# Side-chain swaps in a minibinder against a bacterial selenocysteine-containing oxidoreductase

Target oxidoreductase: MERRLFFLINMAQRKMFRYVDSACEAELGFSVTQVAALLFIARHEGGLQKDLGAALALNKPAVTGLCGRMEQNGLIERRPCEQDGRASRLYLTPQGKAVLPRVMPLLTRMNASLAADFSDEELDVVVRFLNKVMDNFA

Starting minibinder: GDDDDDDDDEEEFSELSDDIILFVLVRQLFALAEMGSSESGSPEARSQARSQFRRALRTIRRQFGDEPYRAVARAFRRQ

The predicted pose of the binder on its target:
């Protein structure tokens, strides 16, 4: 019975990327990127749009488009920065804040499903293995 | 007294929120790394992608600490 570790790691990573985005869309109606932005803004209300872009590795057109879509959907509000009128600060609307309680059950379920059927000791082994993969091939 | 300890629930929510933000960020880092080496892109697009990648790594360190930063940096290191 061959373990085929390279293949399994590659396929698991691709599956997780698809699963997370699909779950966010199915449960919340938003992309995983919009969910991440909402969570970031919730913890950094009044923060600059450029800082959201940096946090999500988005260039200026991409973060501007993302914020525009979220504002069009009523989730956030952009206000001019008093120190630099060309910059925008980001705030959650009441509708955006109302989405946050729906996010927690999804995140909890996704985390629980990854750990399901494994003991803490078995998960510690998995963590050591994944860290070895990231450090490997010296 | 025995008060309900809401700190544990808030810390777990913060960690799960961090994991989703990091998931999106790492997904973007894979795309940026590919663009930074793509022969089909312009030299300017490759340079911009590499610059964006480096900025994202510094942001990870600032916002999430050294451990996630080192894990991401190691995952993208050649050899």
């Amino acid at each position: 019975m061959e373990r085929r570790l390279f293949f399994l790691i590659n396929m698991a990573q691709r599956k997780m990327f698809r699963y997370v985005d699909s779950a966010c869309e199915a449960e919340l109606g938003f992309s995983v990127t919009q969910v991440a932005a909402l969570l970031f803004i919730a913890r950094h209300e009044g923060g600059l749009q450029k800082d959201l872009g940096a946090a999500l590795a988005l260039n200026k057109p991409a973060v501007t488009g993302l914020c525009g879509r979220m504002e069009q959907n009523g989730l956030i509000e952009r206000r001019p920065c008093e120190q630099d009128g060309r910059a925008s600060r980001l705030y959650l609307t009441p509708q955006g804040k109302a989405v946050l309680p729906r996010v927690m059950p999804l995140l909890t379920r996704m985390n629980a499903s990854l750990a399901a059927d494994f003991s803490d000791e078995e998960l510690d082994v998995v963590v050591r293995f994944l860290n070895k993969v990231m450090d490997n091939f010296a | 007294g025995d008060d309900d300890d809401d700190d544990d629930d808030e810390e777990e929510f913060s960690e799960l929120s961090d994991d989703i933000i990091l998931f999106v960020l790492v997904r973007q880092l894979f795309a940026l790394a590919e663009m930074g080496s793509s022969e089909s892109g312009s030299p300017e697009a490759r340079s911009q992608a590499r610059s964006q990648f480096r900025r994202a790594l510094r942001t990870i360190r600032r916002q999430f600490g050294d451990e996630p930063y080192r894990a991401v940096a190691r995952a993208f290191r050649r050899q």

The site was largely helical. The binder's first helix lay across a hydrophobic surface formed by target residues F17, V20, V32, A36, L39, F40, M104 and L107, with target R43 alongside. Its second helix met the target from A54 to N59, and its third reached target D135.

All structures and outcomes here came from computation, not from measurements of binding. A script chose the swaps, and each candidate was built on and compared with the current lead, initially the starting minibinder. Swaps always refer to binder residues.

## S14L/L16E/R74L

S14 grazed target R43, L16 rested on target L107 and N111, and R74 formed a salt bridge with target D135. In the model, the swaps appeared to impair binding, and they were discarded.

L14 now lay against target R43, but E16 shifted to target M104 and L74 reached only target A138. Putting a charge beside a hydrophobic patch and removing a salt bridge could each have contributed.

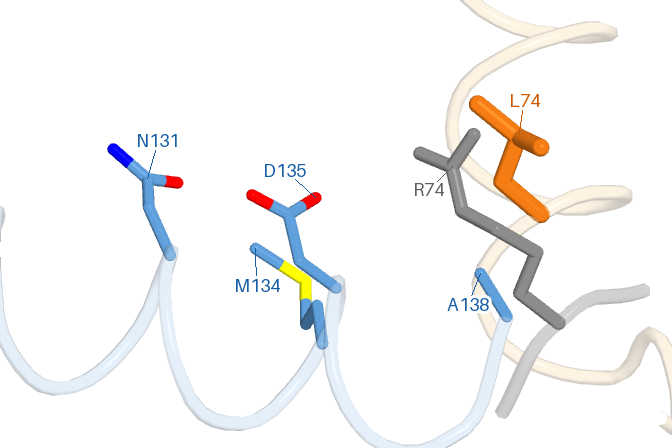
R74L near target N131, M134, D135 and A138, with the old side chain gray, the new one orange and target residues blue. These views use one predicted model apiece and draw its polar contacts as dashes; the description keeps to bonds found in a majority of the models.

## L16F/I21Y/Q52Y

L16 contacted target L107 and N111, I21 sat against target A36, L39 and F40, and Q52 touched target N59. The predicted effect on affinity was strongly detrimental.

The binder could not be placed reliably, so its new contacts were unknown. Three aromatic rings may have been too bulky for a closely fitted interface.

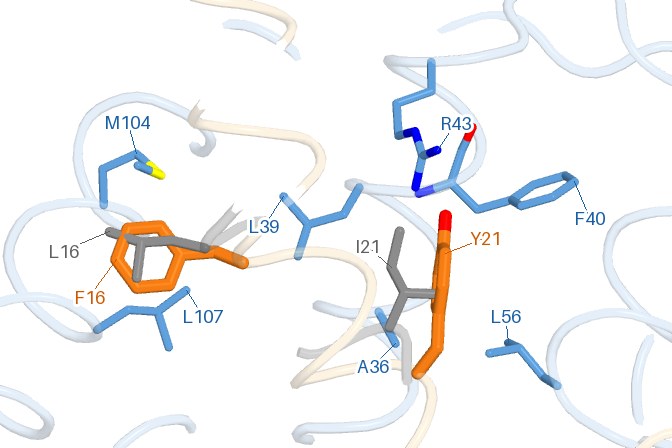
I21Y and L16F among target A36, L39, F40, M104 and L107.

## D18Q/I20V/R27L

D18 paired with the charge of target R43, I20 contacted target A36, L39 and L107, and R27 lay on target F17. This candidate was expected to weaken binding greatly.

No dependable pose emerged. Valine may have underfilled the hydrophobic space at position 20, although the two lost charges could also have mattered.

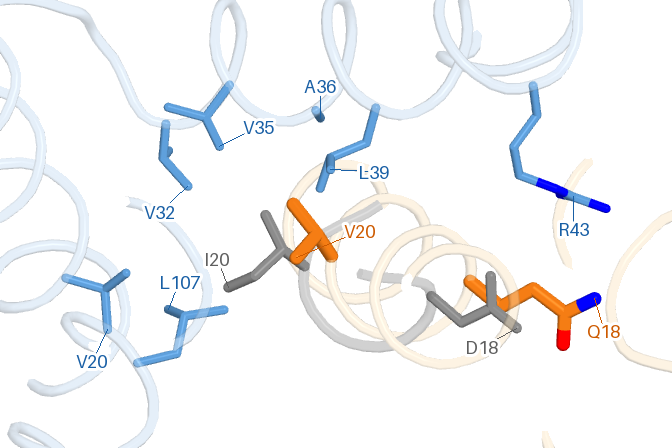
I20V and D18Q with target V32, A36, L39, R43 and L107.

## F13N/D18P/A75I

F13 rested on target M104, D18 bridged to target R43, and A75 only brushed target M134. The swaps appeared to impair predicted binding severely.

The binding mode was again unresolved. Proline lacks the amide hydrogen needed within a helix and may have distorted the first helix, while asparagine removed a hydrophobic ring from the interface.

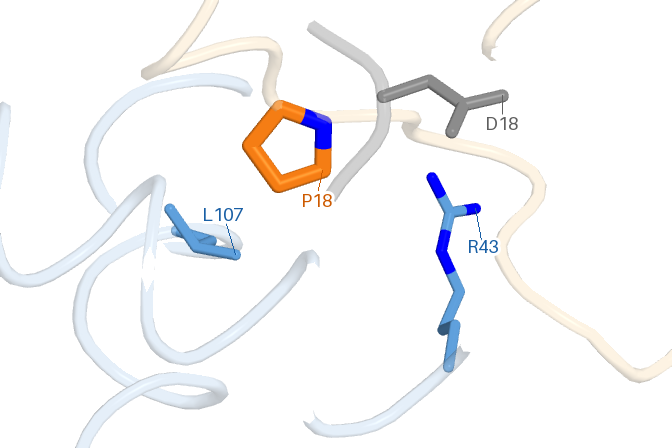
D18P laid onto the earlier design's pose, beside target R43 and L107.

## S17W/I20Y/R74K

S17 touched target L39, I20 sat among target A36, L39 and L107, and R74 paired with target D135. The computed effect on affinity was detrimental.

W17 spread over target L39, A42, R43 and M104. Y20 added target C24 and V35 and a hydrogen bond to the backbone of target V32, while K74 kept the salt bridge. However, binder I21 lost target A36 and binder V24 lost target T33. The larger residues may have displaced their neighbours, or the tyrosine hydroxyl may have been costly to bury.

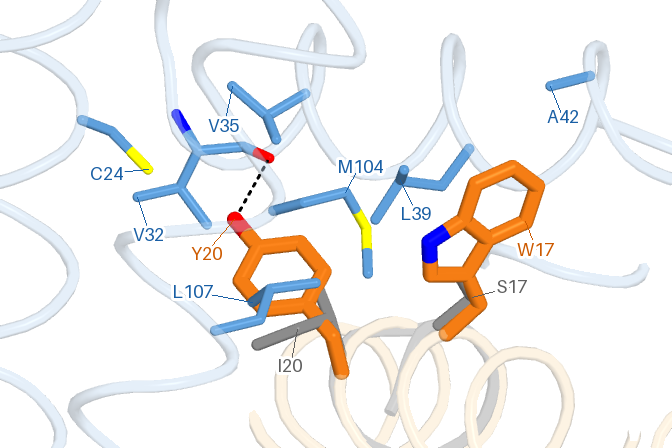
I20Y and S17W with target C24, V32, V35, L39, A42, M104 and L107.

## L16I/I21Q/V24T

L16 contacted target L107 and N111, I21 met target A36, L39 and F40, and V24 met target V32, T33 and A36. The combination was expected to weaken binding sharply.

The model gave no trustworthy placement. Q21 and T24 brought polar groups to a mostly nonpolar face, where they would probably shed water without finding compensating partners.

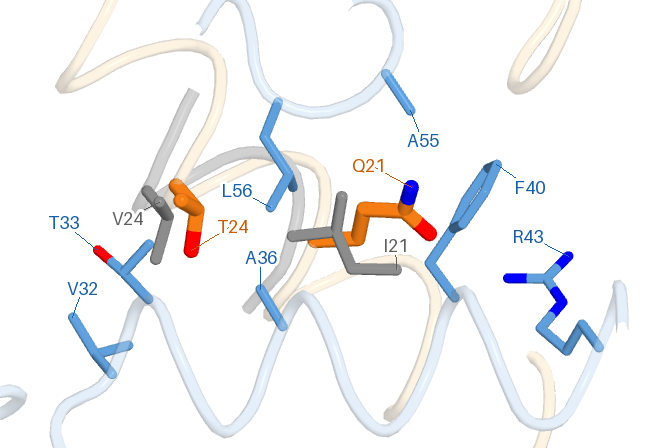
I21Q and V24T near target V32, T33, A36 and F40.

## R27K/Q52E

R27 lay on target F17, and Q52 on target N59. The pair appeared to have no effect on predicted binding, so the current lead stayed.

K27 and E52 kept the same partners, with small contact changes elsewhere. Lysine preserved a long, positively charged side chain and glutamate the shape of glutamine, which probably explained the tolerance.

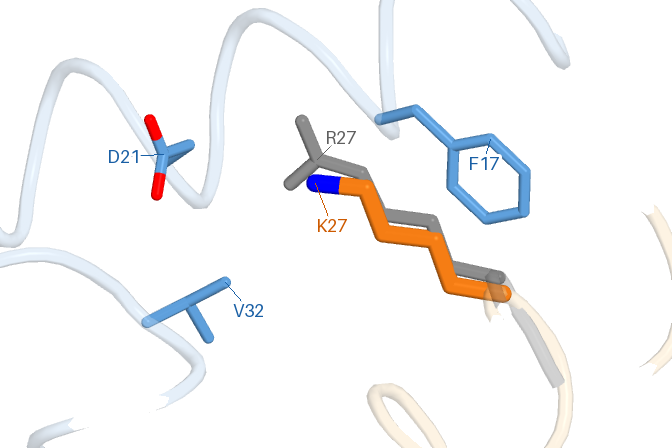
R27K beside target F17, D21 and V32.

## I21Y/R27T

I21 was seated against target A36, L39 and F40, and R27 against target F17. The expected effect on affinity was severely detrimental.

No reliable pose was found. Both candidates containing I21Y had now behaved this way, suggesting limited room at position 21, though the short threonine might also have failed to cover target F17.

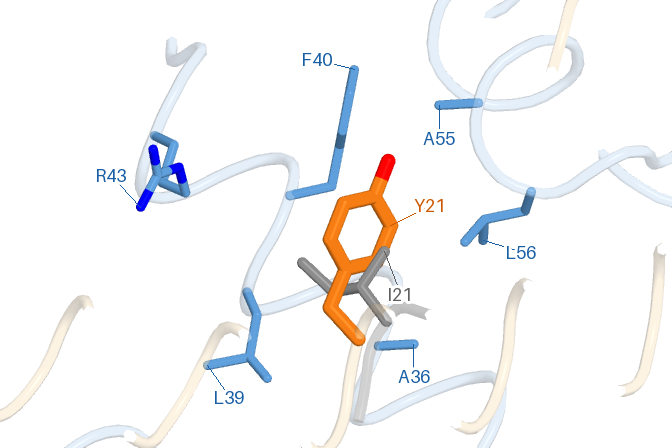
I21Y among target A36, L39, F40, R43 and L56.

## D18A/L25A/T59M

D18 formed its salt bridge with target R43, L25 touched target L56 and A57, and T59 touched target A54 and A55. These swaps were expected to leave binding as it was, and were not kept.

A18 made no stable contact, A25 retained target L56, and M59 extended to target D51. Binder V24 and L29 picked up target L56 and A57, respectively, perhaps compensating for the lost leucine. The salt bridge seemed dispensable here, so its loss alone was unlikely to explain the D18Q and D18P candidates.

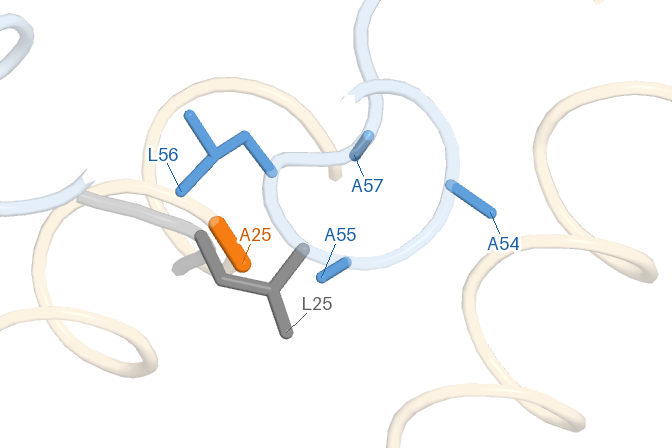
L25A beside target A54, A55, L56 and A57.

## I21V/L25I

I21 contacted target A36, L39 and F40, while L25 contacted target L56 and A57. In the model, the pair appeared to have no effect on binding, and the current lead stood.

V21 held only target A36, and I25 kept the leucine's partners. Binder T59 and Q63 gained hydrogen bonds to the target backbone at A54 and A55. Position 21 apparently accepted a smaller aliphatic residue more readily than a bulky or polar one.

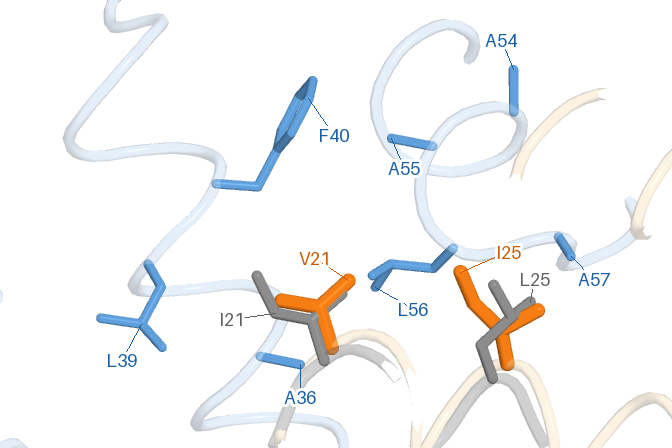
I21V and L25I with target A36, L39, F40, L56 and A57.

## L25M/R27Q/F64L

L25 met target L56 and A57, R27 lay on target F17, and F64 skimmed target R43. The predicted effect on affinity was detrimental.

M25 moved to target A55 and L56, Q27 kept target F17 and hydrogen-bonded to target Q13, and L64 made only glancing contacts. These changes did not explain the decline, although every candidate so far that lacked a positive charge at position 27 had fared worse.

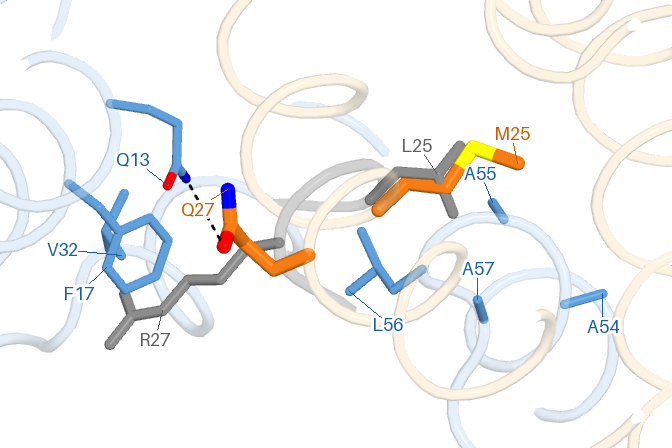
L25M and R27Q near target Q13, F17, A55, L56 and A57.

## I20F/Q28K

I20 contacted target A36, L39 and L107, and Q28 touched target L58. The pair was expected to improve binding and became the current lead.

F20 kept the isoleucine's partners and reached target V20, C24, V32, V35 and M110. K28 lay against target A57 and hydrogen-bonded to its backbone. The phenyl ring probably filled a hydrophobic pocket more completely, without the hydroxyl of the earlier tyrosine, but this candidate could not separate the two swaps.

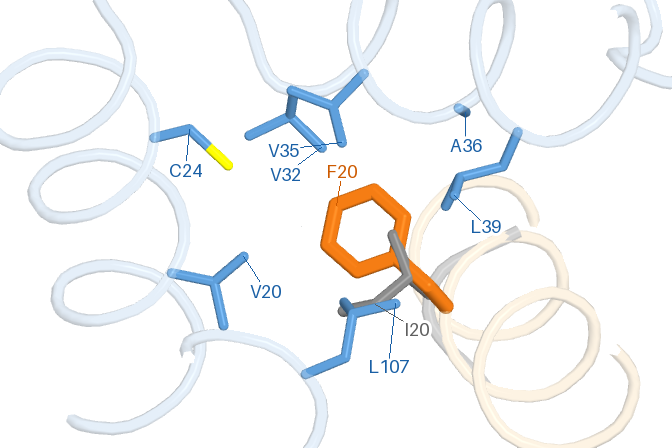
I20F surrounded by target V20, C24, V32, V35, A36, L39 and L107.

## S17K/V26A

S17 touched target L39, whereas V26 had no lasting contact with the target. The swaps appeared to impair modelled binding greatly.

K17 contacted target L39 and M104, A26 remained off the interface, and binder F13 lost target L39, A42 and R43. Lysine may have displaced F13, or alanine may have loosened the binder's own packing. The contacts could not distinguish these explanations.

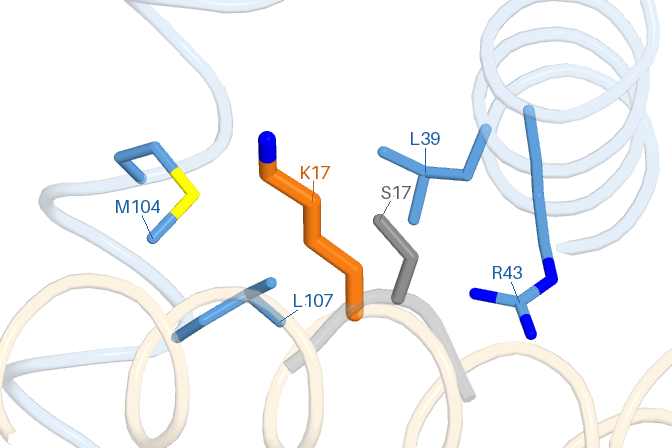
S17K near target L39, R43, M104 and L107.

## D2P/F23M/L25A

D2 lay in a loop with no regular target contact, F23 rested on target F17 and V20, and L25 touched target L56. The computed effect on affinity was beneficial, and this candidate became the current lead.

P2 stayed off the interface, M23 kept target F17, and A25 kept target L56. The pose shifted: binder D18, I21 and L29 gained packing against target R43, L39 and A57, respectively, while binder F13 left target L39, A42 and R43. Slimmer side chains may have let the helix settle differently, but no swap was isolated, and L25A had earlier been part of a neutral combination.

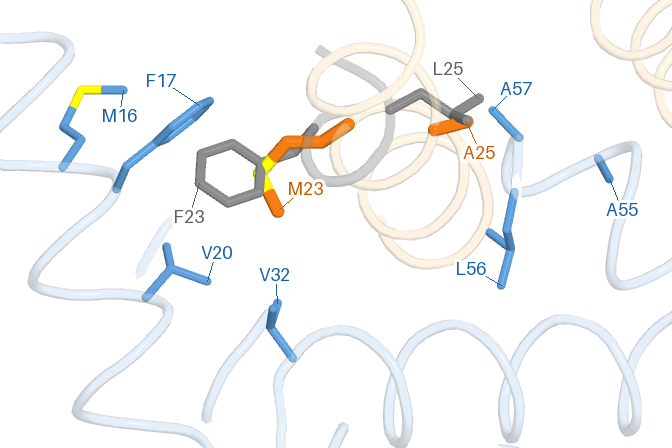
F23M and L25A with target M16, F17, V20, L56 and A57.

## K28I/Q52L/R62Y

K28 lay against target A57 and L58. Q52 hydrogen-bonded to the backbone of target A57 and touched target N59, and R62 formed a salt bridge with target D51. The swaps were expected to weaken binding drastically.

The candidate had no credible pose. Its side chains could supply neither that hydrogen bond nor that salt bridge, and this edge of the site probably favored polar partners.

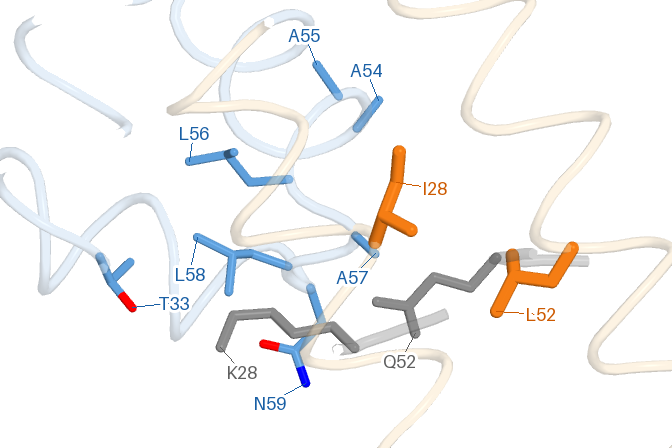
Q52L and K28I laid onto the earlier design's pose, near target A57, L58 and N59.

## K28Q/G41L

K28 contacted target A57 and L58, while the loop residue G41 had no consistent partner on the target. The pair appeared to have no effect on predicted binding and was not carried forward.

Q28 kept the lysine's partners and L41 stayed clear, although binder R77 lost its salt bridge to target D135. Since restoring glutamine cost little, I20F was the likelier source of the gain from I20F/Q28K.

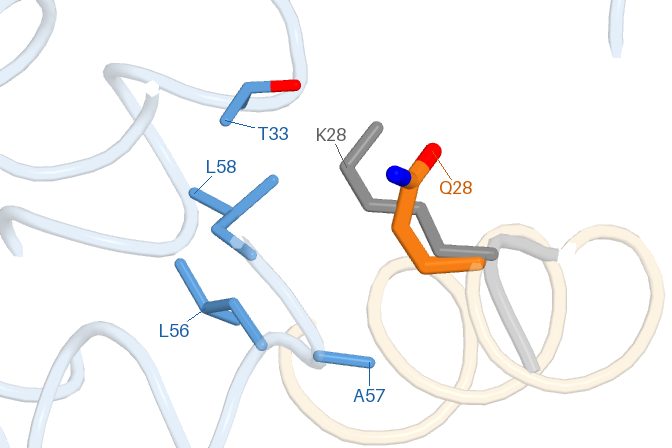
K28Q beside target T33, L56, A57 and L58.

## L16Y/Q52R/A56I

L16 rested on target L107 and N111, Q52 engaged the backbone of target A57 and touched target N59, and A56 sat against target A57. The predicted effect on affinity was strongly detrimental.

Y16 added target T108 and I56 added target A54, but R52 lost the hydrogen bond and only grazed the target loop. Binder L29 and T59 lost target A57 and D51, respectively. Extra bulk may have pushed the second helix out of its close fit.

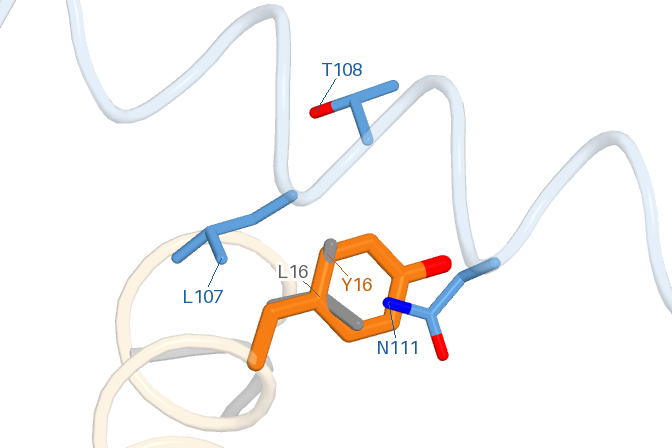
L16Y against target L107, T108 and N111.

## L16S/A56Y/Q63H

L16 contacted target L107 and N111, and A56 touched target A57. Q63 lay against target F40 and H44, with hydrogen bonds to target H44 and, through backbone, to target R43. This candidate was expected to weaken binding greatly.

S16 kept target L107 and hydrogen-bonded to target N111, and Y56 bonded to the target backbone at L58 and N59. H63, however, retained only target F40, and binder Q52 lost its hold on the loop. The new bonds apparently failed to replace the old ones, and tyrosine may have crowded out Q52.

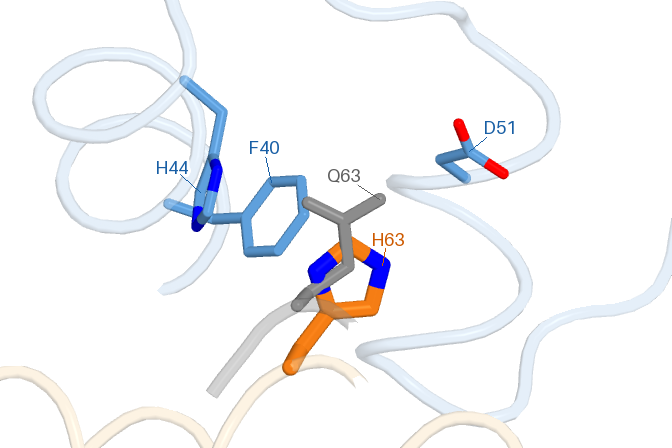
Q63H near target F40, H44 and D51.

## S17K/T59M

S17 brushed target L39 and L107, and T59 contacted target D51, A54 and A55. In the model, the pair appeared to have no effect on binding, leaving the current lead in place.

K17 reached target L39 and M104, M59 kept the threonine's partners, and binder D18 lost its packing against target R43. Lysine was therefore tolerated in this setting, suggesting that the decline with S17K/V26A arose from V26A or depended on the earlier pose.

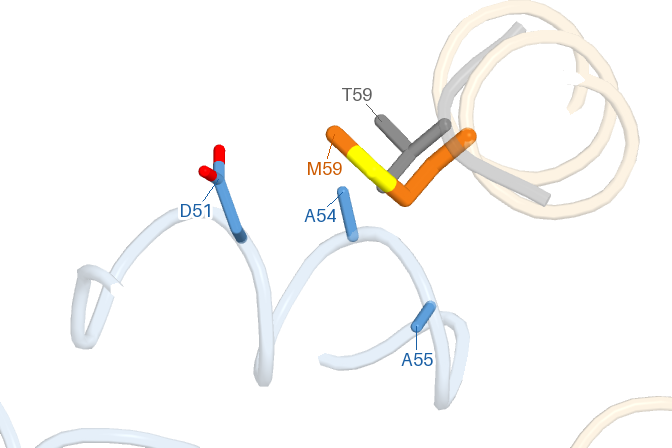
T59M beside target D51, A54 and A55.

## The design carrying D2P/I20F/F23M/L25A/Q28K

The best design combined I20F/Q28K with D2P/F23M/L25A. It was predicted to bind far better than the starting minibinder, and its interface was modelled with confidence.

Final minibinder: GPDDDDDDDEEEFSELSDDFILMVAVRKLFALAEMGSSESGSPEARSQARSQFRRALRTIRRQFGDEPYRAVARAFRRQ

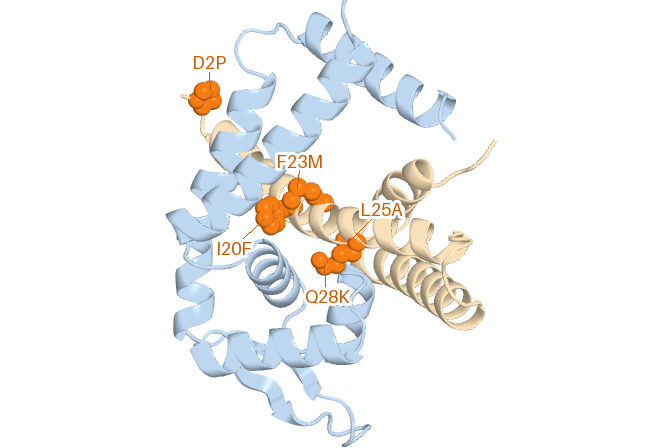
The whole final complex, with the target pale blue, the binder pale orange and side chains that differ from the start as orange spheres.

## What the target wants from a binder

The predictions favored a closely fitted hydrophobic first helix, centred on binder F20 in the pocket lined by target V20, C24, V32, V35, A36, L39 and L107. Around it, they favored leucine at binder position 16 against target L107 and N111, isoleucine or valine at 21, and a nonpolar V24 on target A36. Binder F13 covered target M104 and L107, methionine sufficed at 23 against target F17, and alanine sufficed at 25 against target L56.

At the rim, the predictions favored a long, positive residue at binder position 27, where arginine lay on target F17 and paired with target D21. They also favored a small A56 and a glutamine-shaped Q52 beside target A57 and N59, and Q63 beside target H44. Binder D18, R62 and R74 formed salt bridges with target R43, D51 and D135, respectively, though the first seemed dispensable. Positions 28 and 59 allowed some variation.

Because every candidate combined swaps, the warnings remain inferences. The predictions disfavored replacing binder L16, placing valine or tyrosine at 20, tyrosine or glutamine at 21, proline within the first helix, bulk at 56, and hydrophobic residues along the polar rim. Added contacts often failed to improve predicted binding when neighbouring residues lost theirs.